Our starting design is a 67-residue minibinder that lays two helices against a largely helical site on the TnpV protein from Eubacteriales.

Target: MNEELMNTPVDRWGVAWQRFMETNYPEEIPLLKESGRWEVIPRLIDREAWQMWELLRKQYAEKNPRPRTFVEIAAWEKTRSLVVEHEVMEQIVLQCRG

Starting binder: QKSKYSRSLSDAIKILLKSYKEMYNKVAKEKKKNPDDKKLSKELKQLKKVIESLEEQYKEVLKEEQQ

Computed backbone of the complex, before any changes:
């Protein structure tokens, strides 16, 4: 178990994964707790999710050029956040792990 | 069925689209009261571009979500 990993609190992606597991796979949780993975996996998910989030934000900007006006930039930023968050949730967070 | 955390992307864009259409309508009402206000005209033009872009993205995402 990585001590530096465990020093970092679980972030929003790892919490979302724990809620996903509680809702969809509650029978797996006791086994994960016995092995210590219930605390480790969400922190690994946080790290993977933030890396994917950064990558996808850059890819979105390459495919969808940033506009020049304030109103358009604000909408573009909100849309990028929606698209990237949805992809990170589907690819990284909403998965049964164990 | 998807959980609360896997709301479809098209639904998220539709909510955003509704918000910008409401904003457009609010600014359009102010423009009727001040038809020569260039700031309101600029804002309506920018909002129209946002709405058109979101409608295009909504259609593309819906197409991808369907077989």
């Amino acid at each position: 178990m990585n001590e530096e990993l465990m020093n970092t609190p679980v972030d929003r992606w790892g919490v979302a994964w724990q809620r996903f597991m509680e809702t969809n796979y509650p029978e797996e949780i006791p086994l994960l707790k016995e092995s210590g993975r219930w605390e480790v996996i969400p922190r690994l998910i946080d790290r993977e999710a933030w890396q994917m989030w950064e990558l996808l934000r850059k890819q979105y900007a390459e495919k969808n050029p940033r506009p020049r006006t304030f109103v358009e930039i604000a909408a573009w930023e909100k849309t990028r956040s929606l698209v990237v968050e949805h992809e990170v949730m589907e690819q990284i967070v909403l998965q049964c792990r164990g | 069925q998807k959980s609360k955390y896997s709301r479809s992307l098209s639904d998220a864009i539709k909510i955003l689209l509704k918000s910008y259409k409401e904003m457009y309508n609010k600014v359009a009402k102010e423009k009727k009261k001040n038809p020569d206000d260039k700031k309101l005209s600029k804002e309506l033009k920018q909002l129209k571009k946002v709405i058109e872009s979101l409608e295009e993205q909504y259609k593309e995402v819906l197409k991808e979500e369907q077989q």

On the binder's first helix, L9, A12 and L16 gather around target L82, and Y20 rests on target A75. Its second helix covers target T69, V71, E72 and T79, while Y5, in its opening loop, reaches target M89 and L94. Every structure and effect we discuss is a prediction, with no binding measurement behind it. Each round edits the best design so far, the parent.

## Round 1: L16S and Q46A

With L16S and Q46A, the binder is predicted to bind far more weakly. In the parent, L16 lies against target K78 and L82, and Q46 against target T69 and V71. The variant has no reliable pose. Trading a greasy leucine for a small polar serine is a plausible cause, but we cannot separate the edits here.

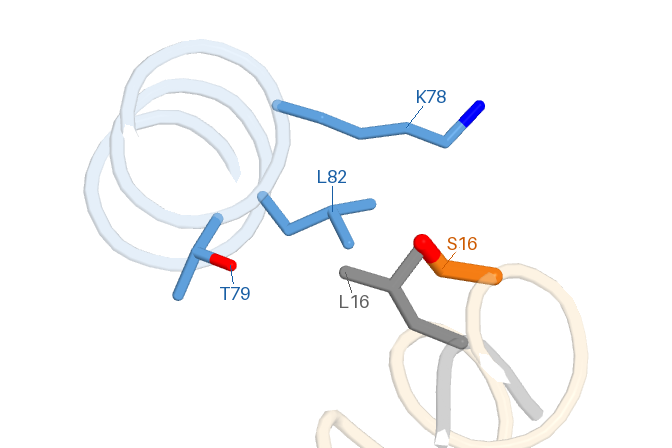
L16S beside target K78, T79 and L82, with the old side chain gray, the new one orange and target residues blue. These views use one predicted model apiece and draw its polar contacts as dashes; the discussion ignores those that don't recur across predictions.

## Round 2: K18Q and K49R

K18Q with K49R is computed to be favorable, and both carry forward. Binder position 18 makes no lasting contact either way. At 49, lysine simply leans on target E72, whereas arginine also forms a salt bridge with it. That charge pairing is the likely benefit, though it is not tested alone.

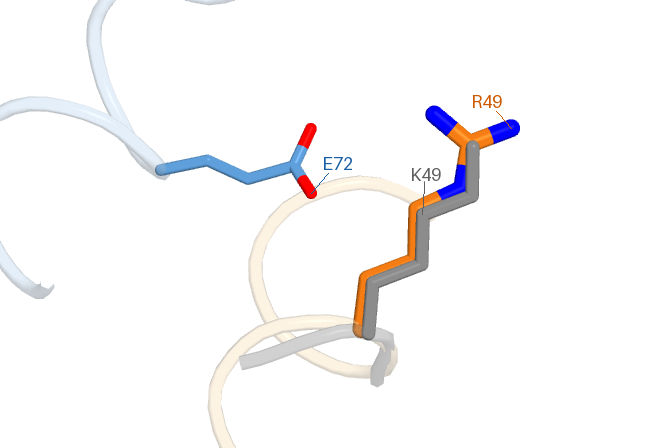
K49R next to target E72.

## Round 3: R7K, S8P, Y20F and Q46A

Together, R7K, S8P, Y20F and Q46A give a new parent, predicted to bind more tightly. Binder position 20 gives up a hydrogen bond to the backbone of target A75, but its ring now also meets target V71 and K78, suggesting a nonpolar group suits this spot. A46 only brushes its old partners, position 7 still grazes target H86, and position 8 stays clear.

Elsewhere, binder Y5 gains target F20, while binder L54 and Q57 lose their packing on target T79 and hydrogen bond to target Y60, respectively. No single edit earns the credit, but the acceptance of Q46A points back to L16S as the trouble in round 1.

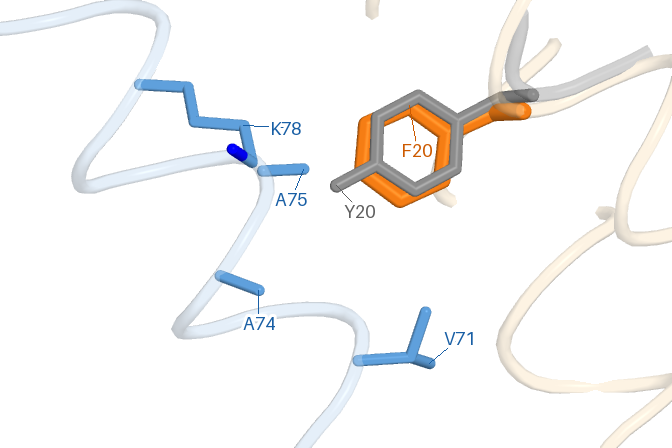
Y20F among target V71, A74, A75 and K78.

## Round 4: A12I

A12I is computed to be unfavorable, so the parent stays. The alanine sits on target L82, and isoleucine adds target H86, with some new contacts appearing elsewhere too. However, binder L9 loses target L82, and binder F20 loses target V71 and K78. The extra bulk seems to shift the helix out of its seat.

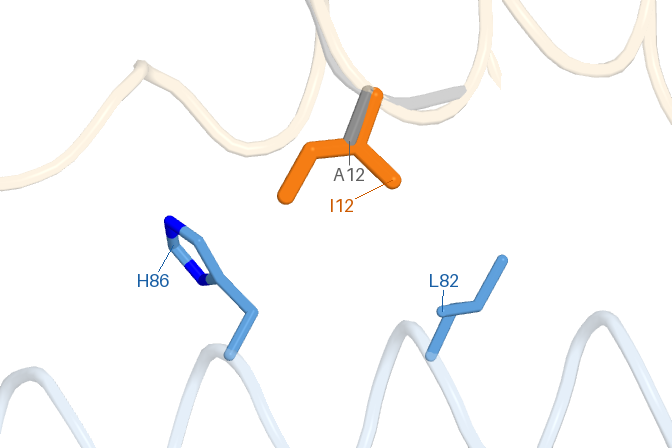
A12I near target L82 and H86, with the old binder superimposed on the new pose.

## Round 5: S3F and I13T

The pair S3F and I13T is predicted to bind much more weakly and is dropped. Binder S3 grazes target L94, but phenylalanine finds no stable partner. Position 13 skims target L82 before and after. Binder Y5 loses target F20, binder S6 its hydrogen bond to target E90, and binder F20 its contact with target K78. The loop's hold appears disturbed, though either edit could be responsible.

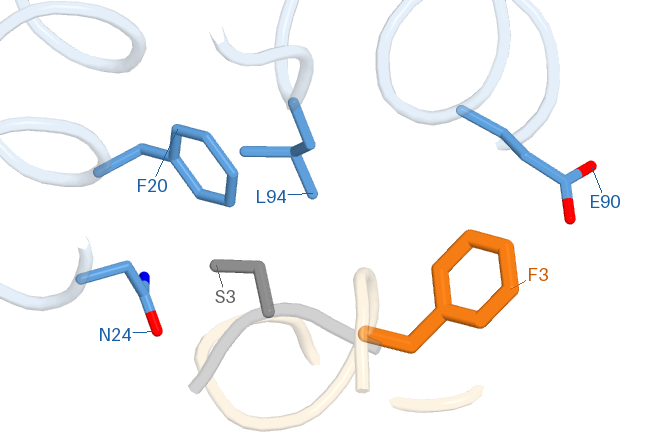
S3F with target F20, N24, E90 and L94.

## Round 6: F20Y and V50Y

F20Y plus V50Y is computed to be strongly unfavorable, and we keep neither. The parent's F20 and V50 both press on target V71 and A75; the variant cannot be placed with confidence. Earlier designs accommodate Y20, so crowding from a large ring at 50 is the likelier explanation.

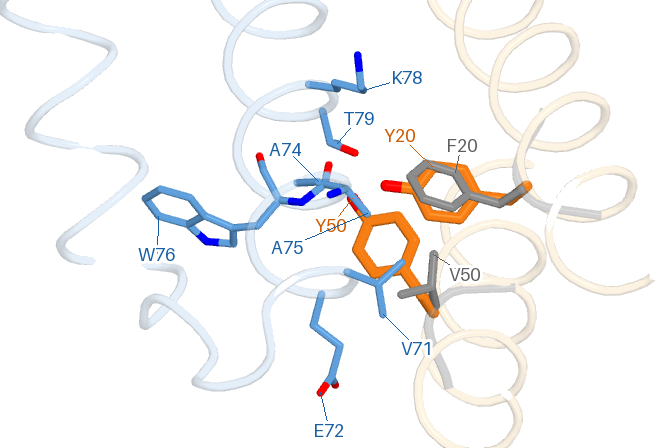
F20Y and V50Y, overlaid on the parent's pose, near target V71, E72, A75 and K78.

## Round 7: Q57T

With Q57T, the design is predicted to bind more tightly and becomes the parent. The glutamine, on the second helix, only brushes target Y60 and T79, and threonine has no persistent contact at all. The contacts do not explain this gain.

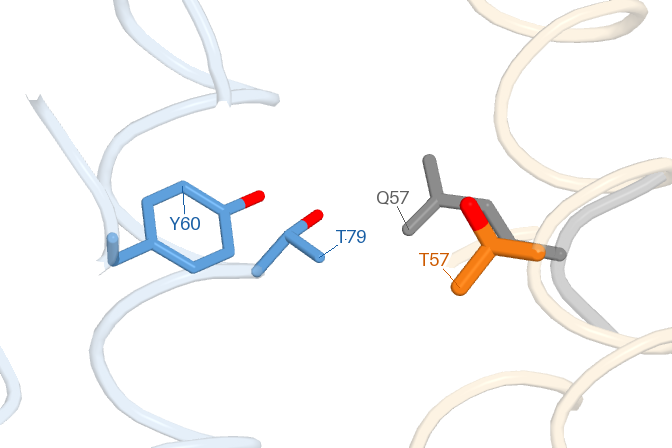
Q57T with target Y60 and T79.

## Round 8: A12I and V50A

Combining A12I with V50A is computed to be very unfavorable, leaving the parent in place. Binder A12 normally meets target L82, and V50 meets target E72 and A75, but no dependable pose emerges for the variant. Round 4 makes isoleucine a suspect; the smaller side chain at 50 remains an open question.

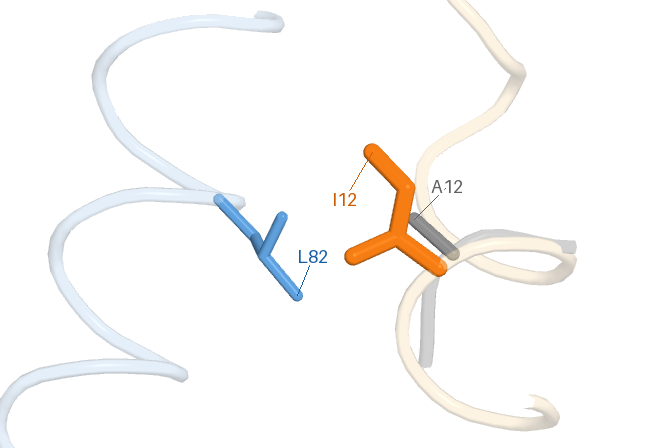
A12I beside target L82, with the variant overlaid on the parent's pose.

## Round 9: L16T

L16T is predicted to bind more weakly and is set aside. The binder's leucine spans target K78, T79 and L82, while threonine just grazes K78 and L82. Shorter and more polar, it probably leaves this patch poorly covered, as serine may have in round 1.

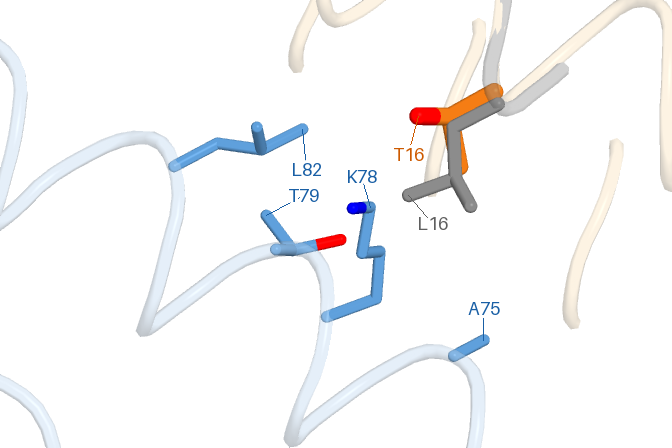
L16T facing target A75, K78, T79 and L82.

## Round 10: A12I and L16T

Put A12I and L16T together, and the computed effect is strongly unfavorable. Both binder positions pack against target L82 in the parent, which we retain, and the variant has no trustworthy pose. Adding bulk at 12 apparently cannot replace what is removed a helical turn away.

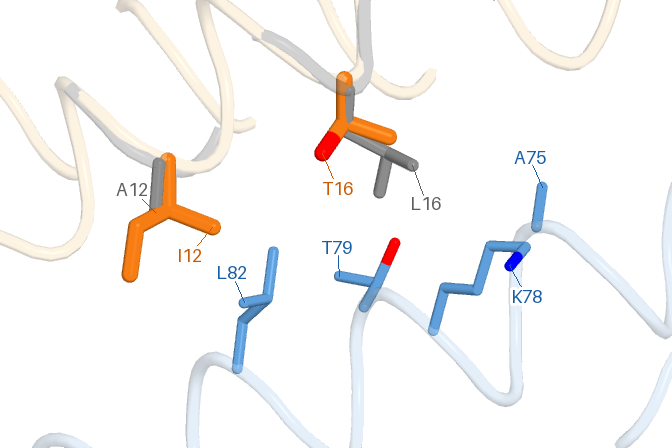
L16T and A12I, overlaid on the parent's pose, near target K78, T79 and L82.

## Round 11: L16T and Q66A

For L16T with Q66A, the prediction is weaker binding, and neither is kept. Threonine again trades leucine's packing for a light touch on target K78 and L82. Position 66, near the binder's end, is off the interface either way, so this looks like round 9 repeated.

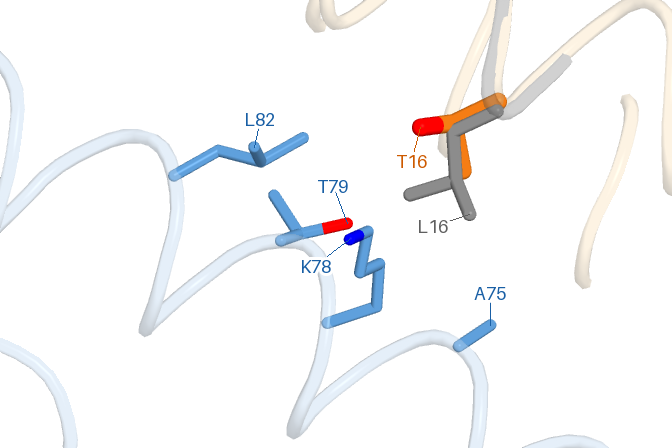
L16T alongside target A75, K78, T79 and L82.

## Round 12: Y5K

Y5K is computed to be unfavorable, so tyrosine stays. Its ring nestles against target F20, N24 and L94, and it hydrogen-bonds to target Y25. Lysine holds none of these, and the backbone of binder S3 loses a hydrogen bond to target E90. Tyrosine seems to anchor the loop in a way a flexible, charged chain cannot.

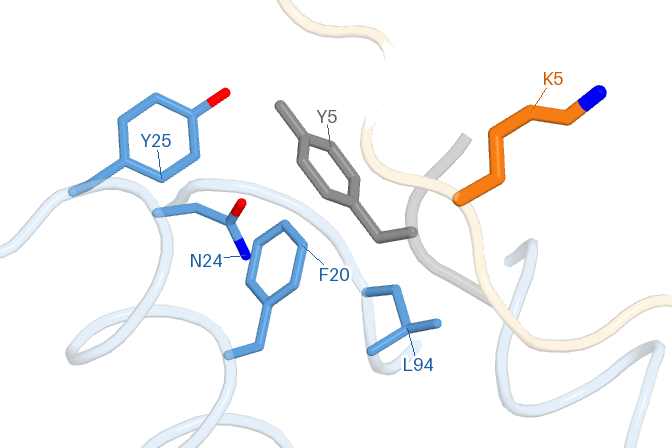
Y5K with target F20, N24, Y25 and L94.

## Round 13: L9Y and L47Q

The variant carrying L9Y and L47Q is predicted to bind far more weakly and goes no further. Binder L9 fits against target L82, V83 and H86, and binder L47 against target V71. Afterward, the pose is too uncertain to read. Tyrosine may be too large, glutamine too polar, or both.

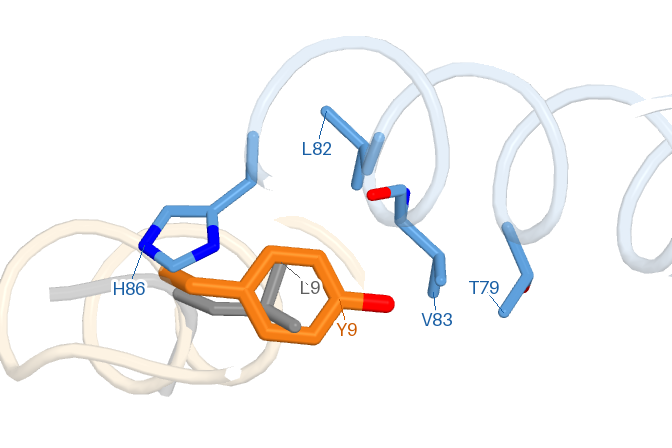
L9Y near target T79, L82, V83 and H86, with the variant overlaid on the parent's pose.

## Round 14: V50A and E56K

V50A with E56K is computed to be favorable, and both join the parent. Alanine keeps target E72 but lets go of target A75, while position 56 has no regular contact before or after. Binder I13, F20 and A46 gain packing on target L82, A74 and T69, respectively. A smaller residue at 50 may let the helices settle closer, although the charge reversal could contribute. This also points to A12I as the problem in round 8.

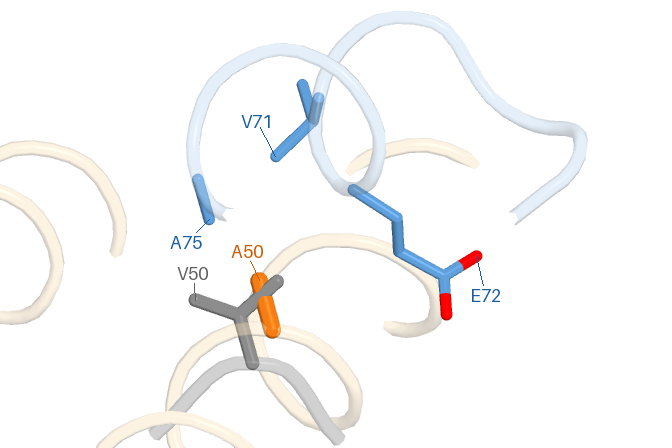
V50A beside target V71, E72 and A75.

## Round 15: A12I

On this parent, A12I is predicted to bind much more weakly, and alanine stays. Either side chain touches target L82, but with isoleucine, binder L54 loses target A75. That modest change hardly explains so large an effect, though it fits the idea that position 12 has little room.

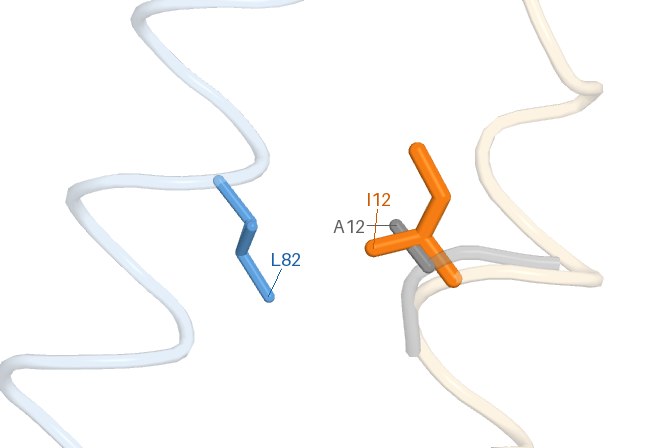
A12I against target L82.

## Round 16: V27T

V27T is computed to be about neutral and is not adopted. Neither side chain at this first-helix position engages the target. Binder L54 loses target A75 here too, so that contact alone seems to matter little.

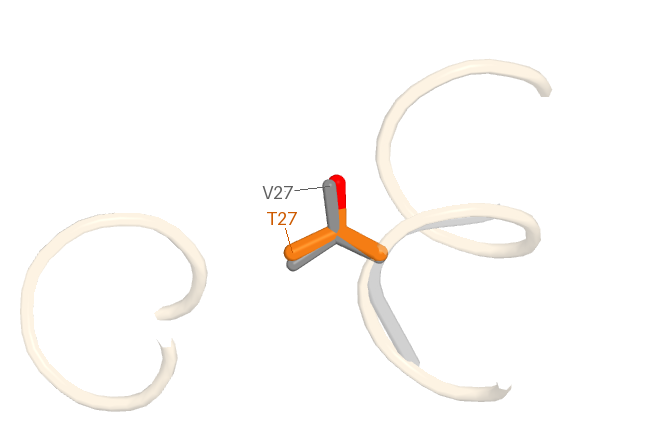
V27T, with no target residue close enough to draw.

## What the target wants

The best design comes from round 14 and carries R7K, S8P, K18Q, Y20F, Q46A, K49R, V50A, E56K and Q57T. It has a confidently modelled interface and is predicted to bind far more tightly than the start.

Final binder: QKSKYSKPLSDAIKILLQSFKEMYNKVAKEKKKNPDDKKLSKELKALKRAIESLEKTYKEVLKEEQQ

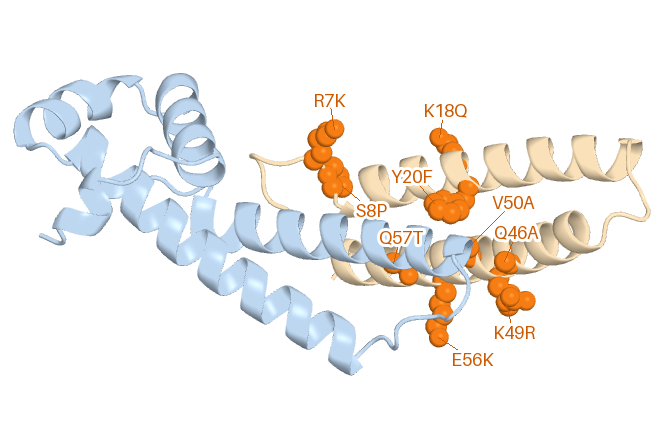
The final complex, with the target pale blue, the binder pale orange and side chains changed from the start as orange spheres.

The predictions favor a close, nonpolar fit around target L82: leucine at binder position 16 and a small alanine at 12, flanked by L9 and I13. In the loop, they favor binder Y5, whose ring and hydroxyl serve the patch around target F20 and Y25.

With less certainty, because these edits come in groups, they favor binder F20 over target V71, A74 and A75, arginine at 49 to pair with target E72, and alanines at 46 and 50, with L47 kept against target V71. Threonine at 57 is also favored, for no visible reason.

The clearest things to avoid in the binder are isoleucine at 12, a short polar residue at 16 and lysine at 5. Large rings at 3, 9 or 50, and polar replacements at 13 or 47, remain suspect, having appeared only in unfavorable pairs.